An arginine on a helix, with a long side chain able to donate several hydrogen bonds, stands out at this site on the flavin reductase of Micromonospora krabiensis. The site combines greasy helical residues with loops of mixed character, and the binder was a 114-residue nanobody.

Target sequence: MVGPVPHTAQRPIWLCRECQEPWPCEPARLELQMQFRNGKASLAAYMAGYLTDAIGDMIKLLPDPNPAPDSQALFDRFIAWTNPSLHPDGGDR

Starting nanobody: DVQLQESGGGLVQAGGSLRLSCAASGSFSRFLVLGWWRQAPGKEREFVARIDKSGDTKLADSVKGRFTISIDSAENTLALQMNRLKPEDTAVYYCFAYNAASYWGQGTQVTVSS

In silico complex, binder last:
């Protein structure tokens, strides 16, 4: 399940390399939902690793003092969309 | 609260130039990325250009070589220099700021007549 160009994050800014939307962009979310549809691994746990990396990267880039990113916004961006029983079309939030 | 205000849009003939500016409430230093997107009637919003805190830039292929993005330190504004404009560049241009969330300006109309 590989599209013509992968929608991967450009670290440390975490914009999509292909479409320049904040990653995970909609195509990335759809691809990840397909990859994890068999239930053998938790998509939420997988994405929590990326959330941790993104927080670390953004803290290093933001002005001093290292302000914490908005935690609800980051949870919504990285985690909230991963519940496949509540997102039947895999669509945008 | 983040407020972005674009200026510099207008009507220009093909081959001409425009310079767009964007001012933010407060300091640009709070953002990881600043940029420009555009939306033509009946089309989805498309990426134009971005600049990060290191000064690294990226431009869409359709504007590369014609547009330049920069931060104007004398005016403390984000700028988009648009040269050799084409009718297909006609769109509303939006200032974009990003620091985990995305912030958008109200847009400024650029119209390129043939």
């Amino acid at each position: 399940m590989v599209g013509p160009v992968p929608h991967t994050a450009q670290r440390p800014i975490w914009l999509c390399r292909e479409c320049q939307e904040p990653w995970p962009c909609e195509p990335a979310r759809l691809e990840l939902q397909m990859q994890f549809r068999n239930g053998k691994a938790s998509l939420a746990a997988y994405m929590a690793g990326y959330l941790t990396d993104a927080i670390g990267d953004m803290i290093k880039l933001l002005p001093d003092p290292n302000p914490a990113p908005d935690s609800q916004a980051l949870f919504d961006r990285f985690i909230a969309w991963t519940n496949p029983s509540l997102h039947p079309d895999g669509g945008d939030r | 609260d983040v407020q972005l205000q674009e200026s510099g849009g207008g009507l220009v003939q093909a081959g001409g130039s425009l310079r767009l500016s964007c001012a933010a409430s407060g300091s640009f230093s709070r953002f990881l990325v600043l940029g420009w997107w555009r939306q033509a009637p009946g089309k989805e919003r498309e990426f134009v250009a971005r600049i990060d805190k290191s000064g690294d830039t990226k431009l869409a292929d359709s504007v590369k070589g014609r547009f330049t993005i920069s931060i104007d330190s004398a005016e403390n504004t984000l700028a988009l220099q648009m040269n050799r404009l084409k009718p297909e560049d006609t769109a509303v241009y939006y200032c974009f700021a990003y620091n985990a969330a995305s912030y958008w300006g109200q847009g400024t109309q650029v119209t390129v007549s043939s």

All structures and outcomes here were computed, so any statement about binding is a prediction from a modeled interface and not a measurement. Numbering runs sequentially along each chain, without an antibody scheme.

At the start, the nanobody's CDR3 hydrogen-bonded to that arginine, Arg77, while CDR1 lay against the target's hydrophobic residues. CDR2 and the framework met the target loop around Gln20. Each trial mutated the incumbent, the best design up to that point, and was compared with it.

The first trial, S102T in CDR3, left the ranking essentially unchanged. Serine and threonine both only grazed the target's Pro22, so the extra methyl group apparently had little to press against.

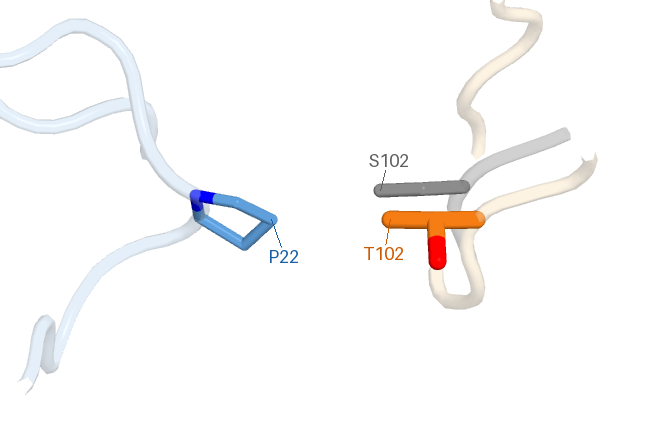
S102T beside the target's Pro22, with the old side chain gray, the new one orange and target residues blue. Dashes in these pictures mark polar contacts in a single prediction; the text counts only contacts that most of the models share.

R50K, in CDR2, ranked far worse. The binder's Arg50 had hydrogen-bonded to the target's Gln10 and Gln20, whereas the lysine variant could not be placed with confidence. Lysine keeps the charge but is shorter and lacks arginine's flat, branched tip, which may have mattered here.

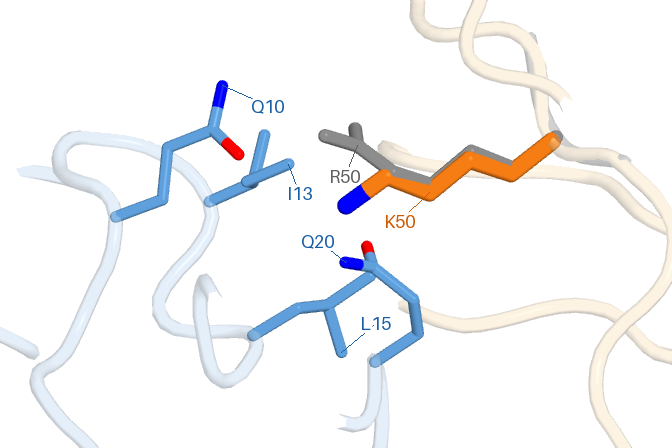
R50K laid onto the earlier pose, near the target's Gln10, Ile13, Leu15 and Gln20.

With V33L in CDR1, the design was expected to be a weaker binder. Valine had nestled against the target's Ile13 and Leu15, and the leucine variant gave no reliable pose. Both are hydrophobic, so the extra bulk was the likelier problem.

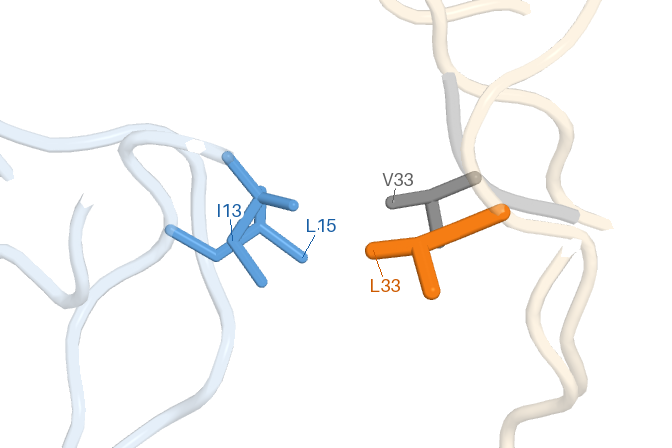
V33L with the target's Ile13 and Leu15.

The pair L32F/D52K underperformed badly in silico. In CDR1, Leu32 had rested on the target's Met58, Leu61 and Leu62, while Asp52 in CDR2 had no consistent partner. The variant's placement was uncertain, and the effect of the larger ring could not be separated from that of the charge reversal.

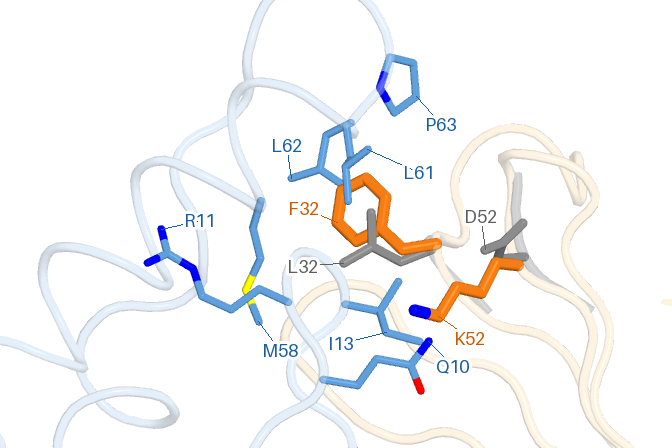
L32F/D52K laid onto the earlier pose, near the target's Gln10, Arg11, Ile13, Met58, Leu61, Leu62 and Pro63.

R30N/K53I ranked better and became the incumbent. Both original side chains had only skimmed the target around Pro63. Now Asn30 in CDR1 lay against the target's Asn66 and hydrogen-bonded to its backbone, and Ile53 in CDR2 met the target's Leu62. The binder's Val2 also reached the target's Pro67. Exchanging two flexible, charged side chains for compact ones plausibly suited this uncharged surface, though neither mutation was tested alone.

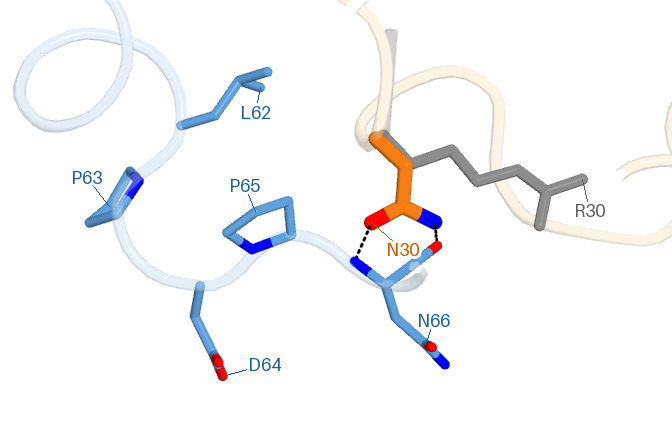
R30N beside the target's Leu62, Pro63, Asp64, Pro65 and Asn66.

For D52M, the predicted effect was strongly negative. The binder's Asp52 had just brushed the target's Ile13, and with methionine no dependable pose emerged. So light a contact did not explain the loss. Since lysine here had also been part of a poor variant, the position may lack room for a long side chain.

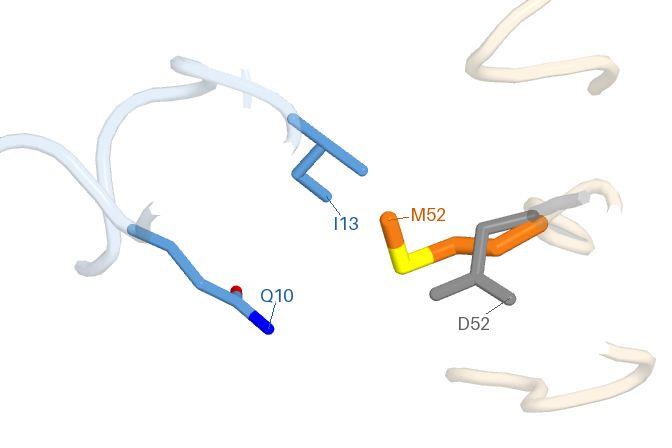
D52M laid onto the earlier pose, near the target's Gln10 and Ile13.

L32Y ranked lower. Tyrosine kept the leucine's contacts with the target's Leu61 and Leu62 and added Met58, but the binder's Ala100 lost its hold on the target's Leu74. The bulkier ring may have gained in one place by unsettling CDR3 in another.

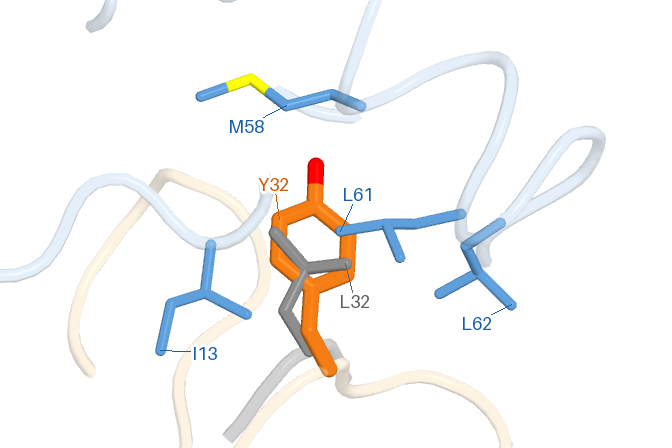
L32Y among the target's Ile13, Met58, Leu61 and Leu62.

In CDR3, Y98H outperformed the incumbent in silico and replaced it. Tyrosine had hydrogen-bonded to the target's Arg77 and to the backbone of Ile13 and Trp14, while touching Ile13, Leu15, Pro22 and Arg77. Histidine kept only the Ile13 backbone bond and the packing against Leu15 and Pro22. However, the binder's Leu32 now reached Ile13, and the backbone of its Asn99 bonded to Arg77. The smaller ring seemed to let its neighbors settle closer.

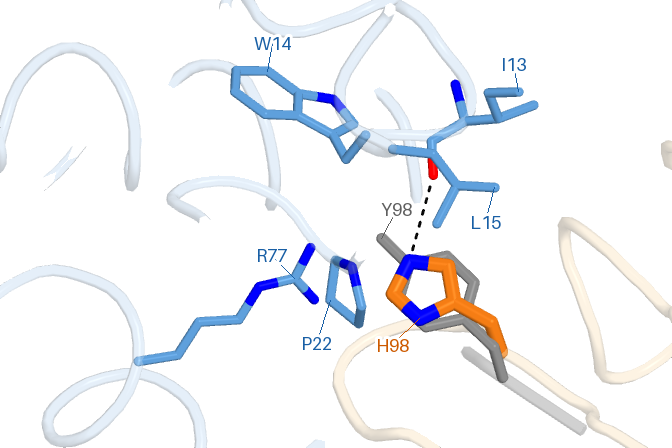
Y98H with the target's Ile13, Trp14, Leu15, Pro22 and Arg77.

N30Q made no real difference to the ranking. The longer amide gave up the hydrogen bond to the backbone of the target's Asn66 and merely grazed Leu62, suggesting that this bond contributed little.

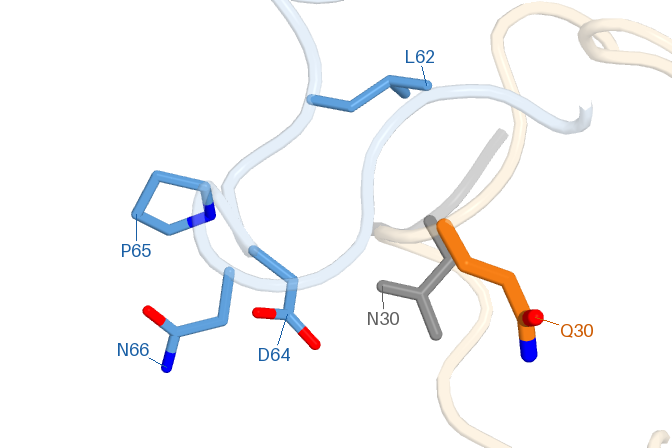
N30Q near the target's Leu62, Asp64, Pro65 and Asn66.

R50F was expected to yield a much weaker binder. In the incumbent, Arg50 hydrogen-bonded to the target's Gln10, and the phenylalanine variant had no trustworthy pose. A rigid, nonpolar ring was probably a poor match for the glutamine amides nearby.

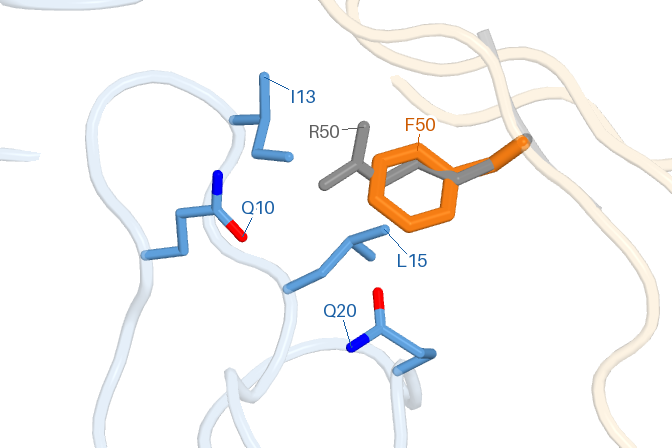
R50F laid onto the earlier pose, near the target's Gln10, Ile13, Leu15 and Gln20.

N30L/R50N ranked about level with the incumbent. The binder lost its hydrogen bonds from position 30 to the target's Asn66 backbone and from position 50 to Gln10, and its Ala100 left the target's Met58. Both new side chains touched the target only lightly, Asn50 at Leu15 and Gln20. Arginine was therefore not indispensable, at least alongside Leu30. The contacts did not explain why asparagine was tolerated when lysine had not been.

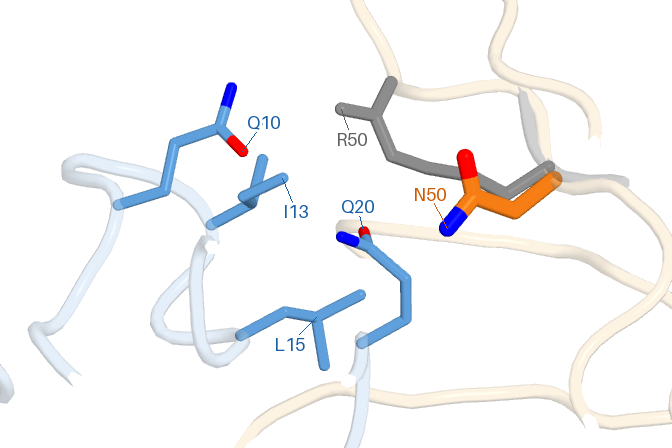
R50N with the target's Gln10, Ile13, Leu15 and Gln20.

The predicted effect of A101R, in CDR3, was positive, and it was carried forward. Alanine had made only faint contact with the target's Arg77. The new arginine formed a salt bridge with the target's Asp70 and lay against Ala73. Its reach and complementary charge apparently outweighed the loss of contact between the binder's Ala100 and the target's Met58.

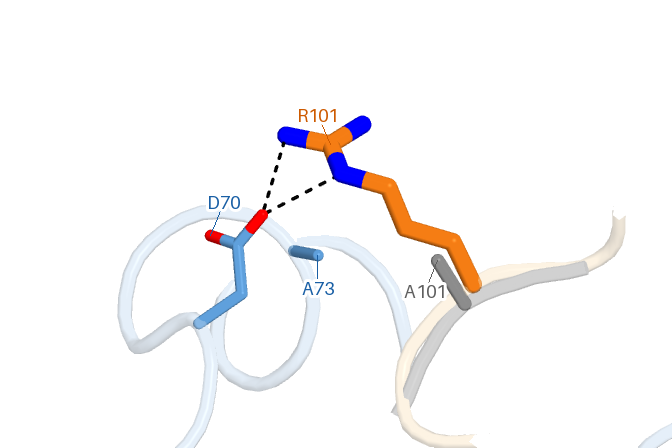
A101R with the target's Asp70 and Ala73.

S29N, in CDR1, ranked neither higher nor lower. Both small polar residues stayed at the fringe of the interface, just brushing the target's Leu62 and Pro63.

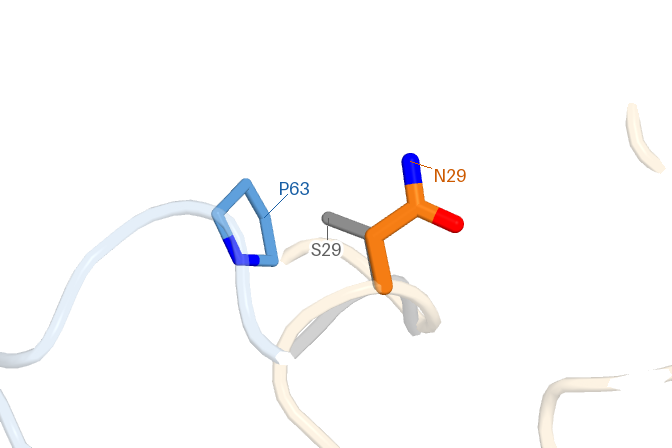
S29N next to the target's Pro63.

N30S/S102F ranked far lower. Position 30 was marginal before and after, while Phe102 turned a glancing contact with the target's Pro22 into real packing. The binder's Phe96 also met Pro22, and its His98 gained the target's Trp14 and Arg77, but its Val33 lost the target's Ile13. The added contacts may have come with a shift away from Ile13, although neither mutation could be blamed individually.

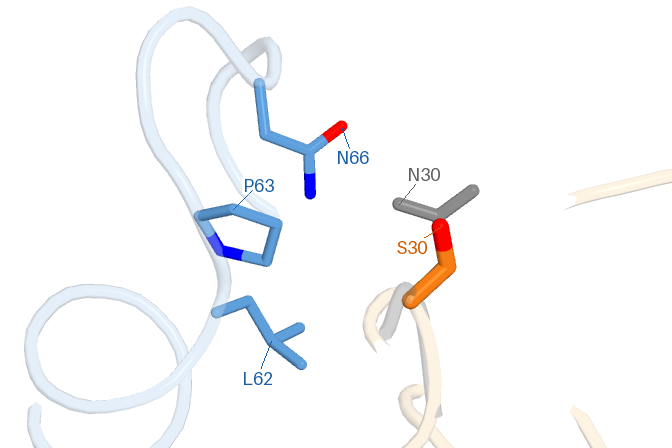
N30S near the target's Leu62, Pro63 and Asn66.

The combination N30S/R50K underperformed by a wide margin in silico. Ser30 remained peripheral, and Lys50 kept the hydrogen bonds to the target's Gln10 and Gln20 while adding contact with Ile13. The binder's Leu32 lost the target's Met58. These small changes hardly accounted for the drop. R50K had already fared poorly alone, but Ser30 had also appeared in a poor variant and could not be cleared.

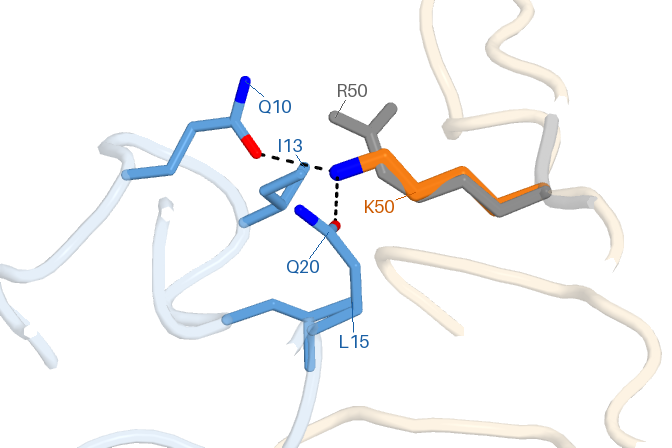
R50K with the target's Gln10, Ile13, Leu15 and Gln20.

V33I ranked much worse. Like valine, isoleucine sat against the target's Ile13 and Leu15, but the binder's Leu32 lost Ile13, and its His98 lost both the Ile13 backbone bond and the contact with Leu15. New packing of the binder's Ile53 and Phe96 against the target's Leu62 and Pro22, respectively, did not compensate. As with leucine, one extra carbon seemed enough to crowd this spot.

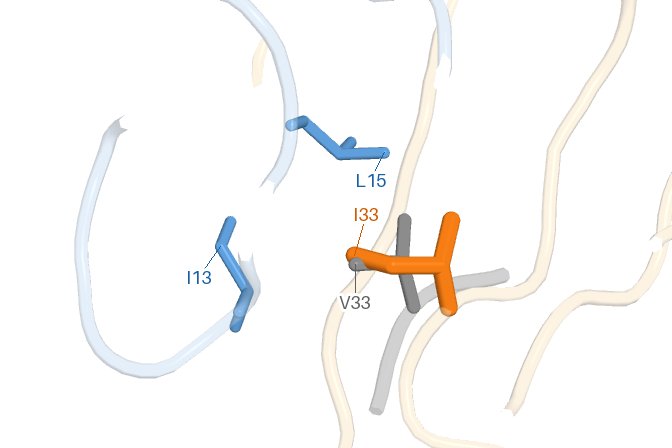
V33I against the target's Ile13 and Leu15.

The best design overall carried R30N/K53I/Y98H/A101R. It ranked far better than the start, and its interface was modeled with confidence.

Final nanobody: DVQLQESGGGLVQAGGSLRLSCAASGSFSNFLVLGWWRQAPGKEREFVARIDISGDTKLADSVKGRFTISIDSAENTLALQMNRLKPEDTAVYYCFAHNARSYWGQGTQVTVSS

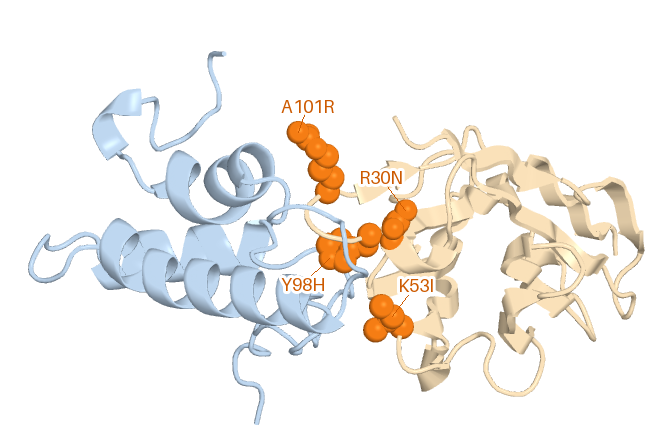
The final complex, with the target pale blue, the binder pale orange and side chains that differ from the start as orange spheres.

The predictions favor a close, uncrowded fit around the target's Ile13 and Leu15. That means valine at binder position 33 and, at 98, a compact histidine that bonds to the Ile13 backbone and, in the final model, to Arg77. Leucine at binder position 32 covers the target's Ile13, Met58, Leu61 and Leu62. On the CDR3 side, the backbone of residues 99 and 100 bonds to the target's Arg77, Ala100 rests on Leu74, and a long, positive side chain at 101 pairs with Asp70.

The models also favor keeping the binder's short Asp52 and its Arg50, which bonds to the target's Gln10 and Gln20, although Asn50 was tolerated in one pairing. The binder's Trp37, Phe47 and Lys58 meet the target's Gln20, and its Arg45 pairs with Glu21, but none of these was varied. Asn30 and Ile53 were favored as a pair, and binder positions 29, 30 and 102 accepted some conservative swaps. The predictions argue against larger side chains at binder positions 32, 33 and 52, and against lysine or phenylalanine at 50. Ser30 and Phe102 deserve caution, having appeared only in poorly ranked pairs, and extra contacts look like a poor trade when they loosen the fit around the target's Ile13.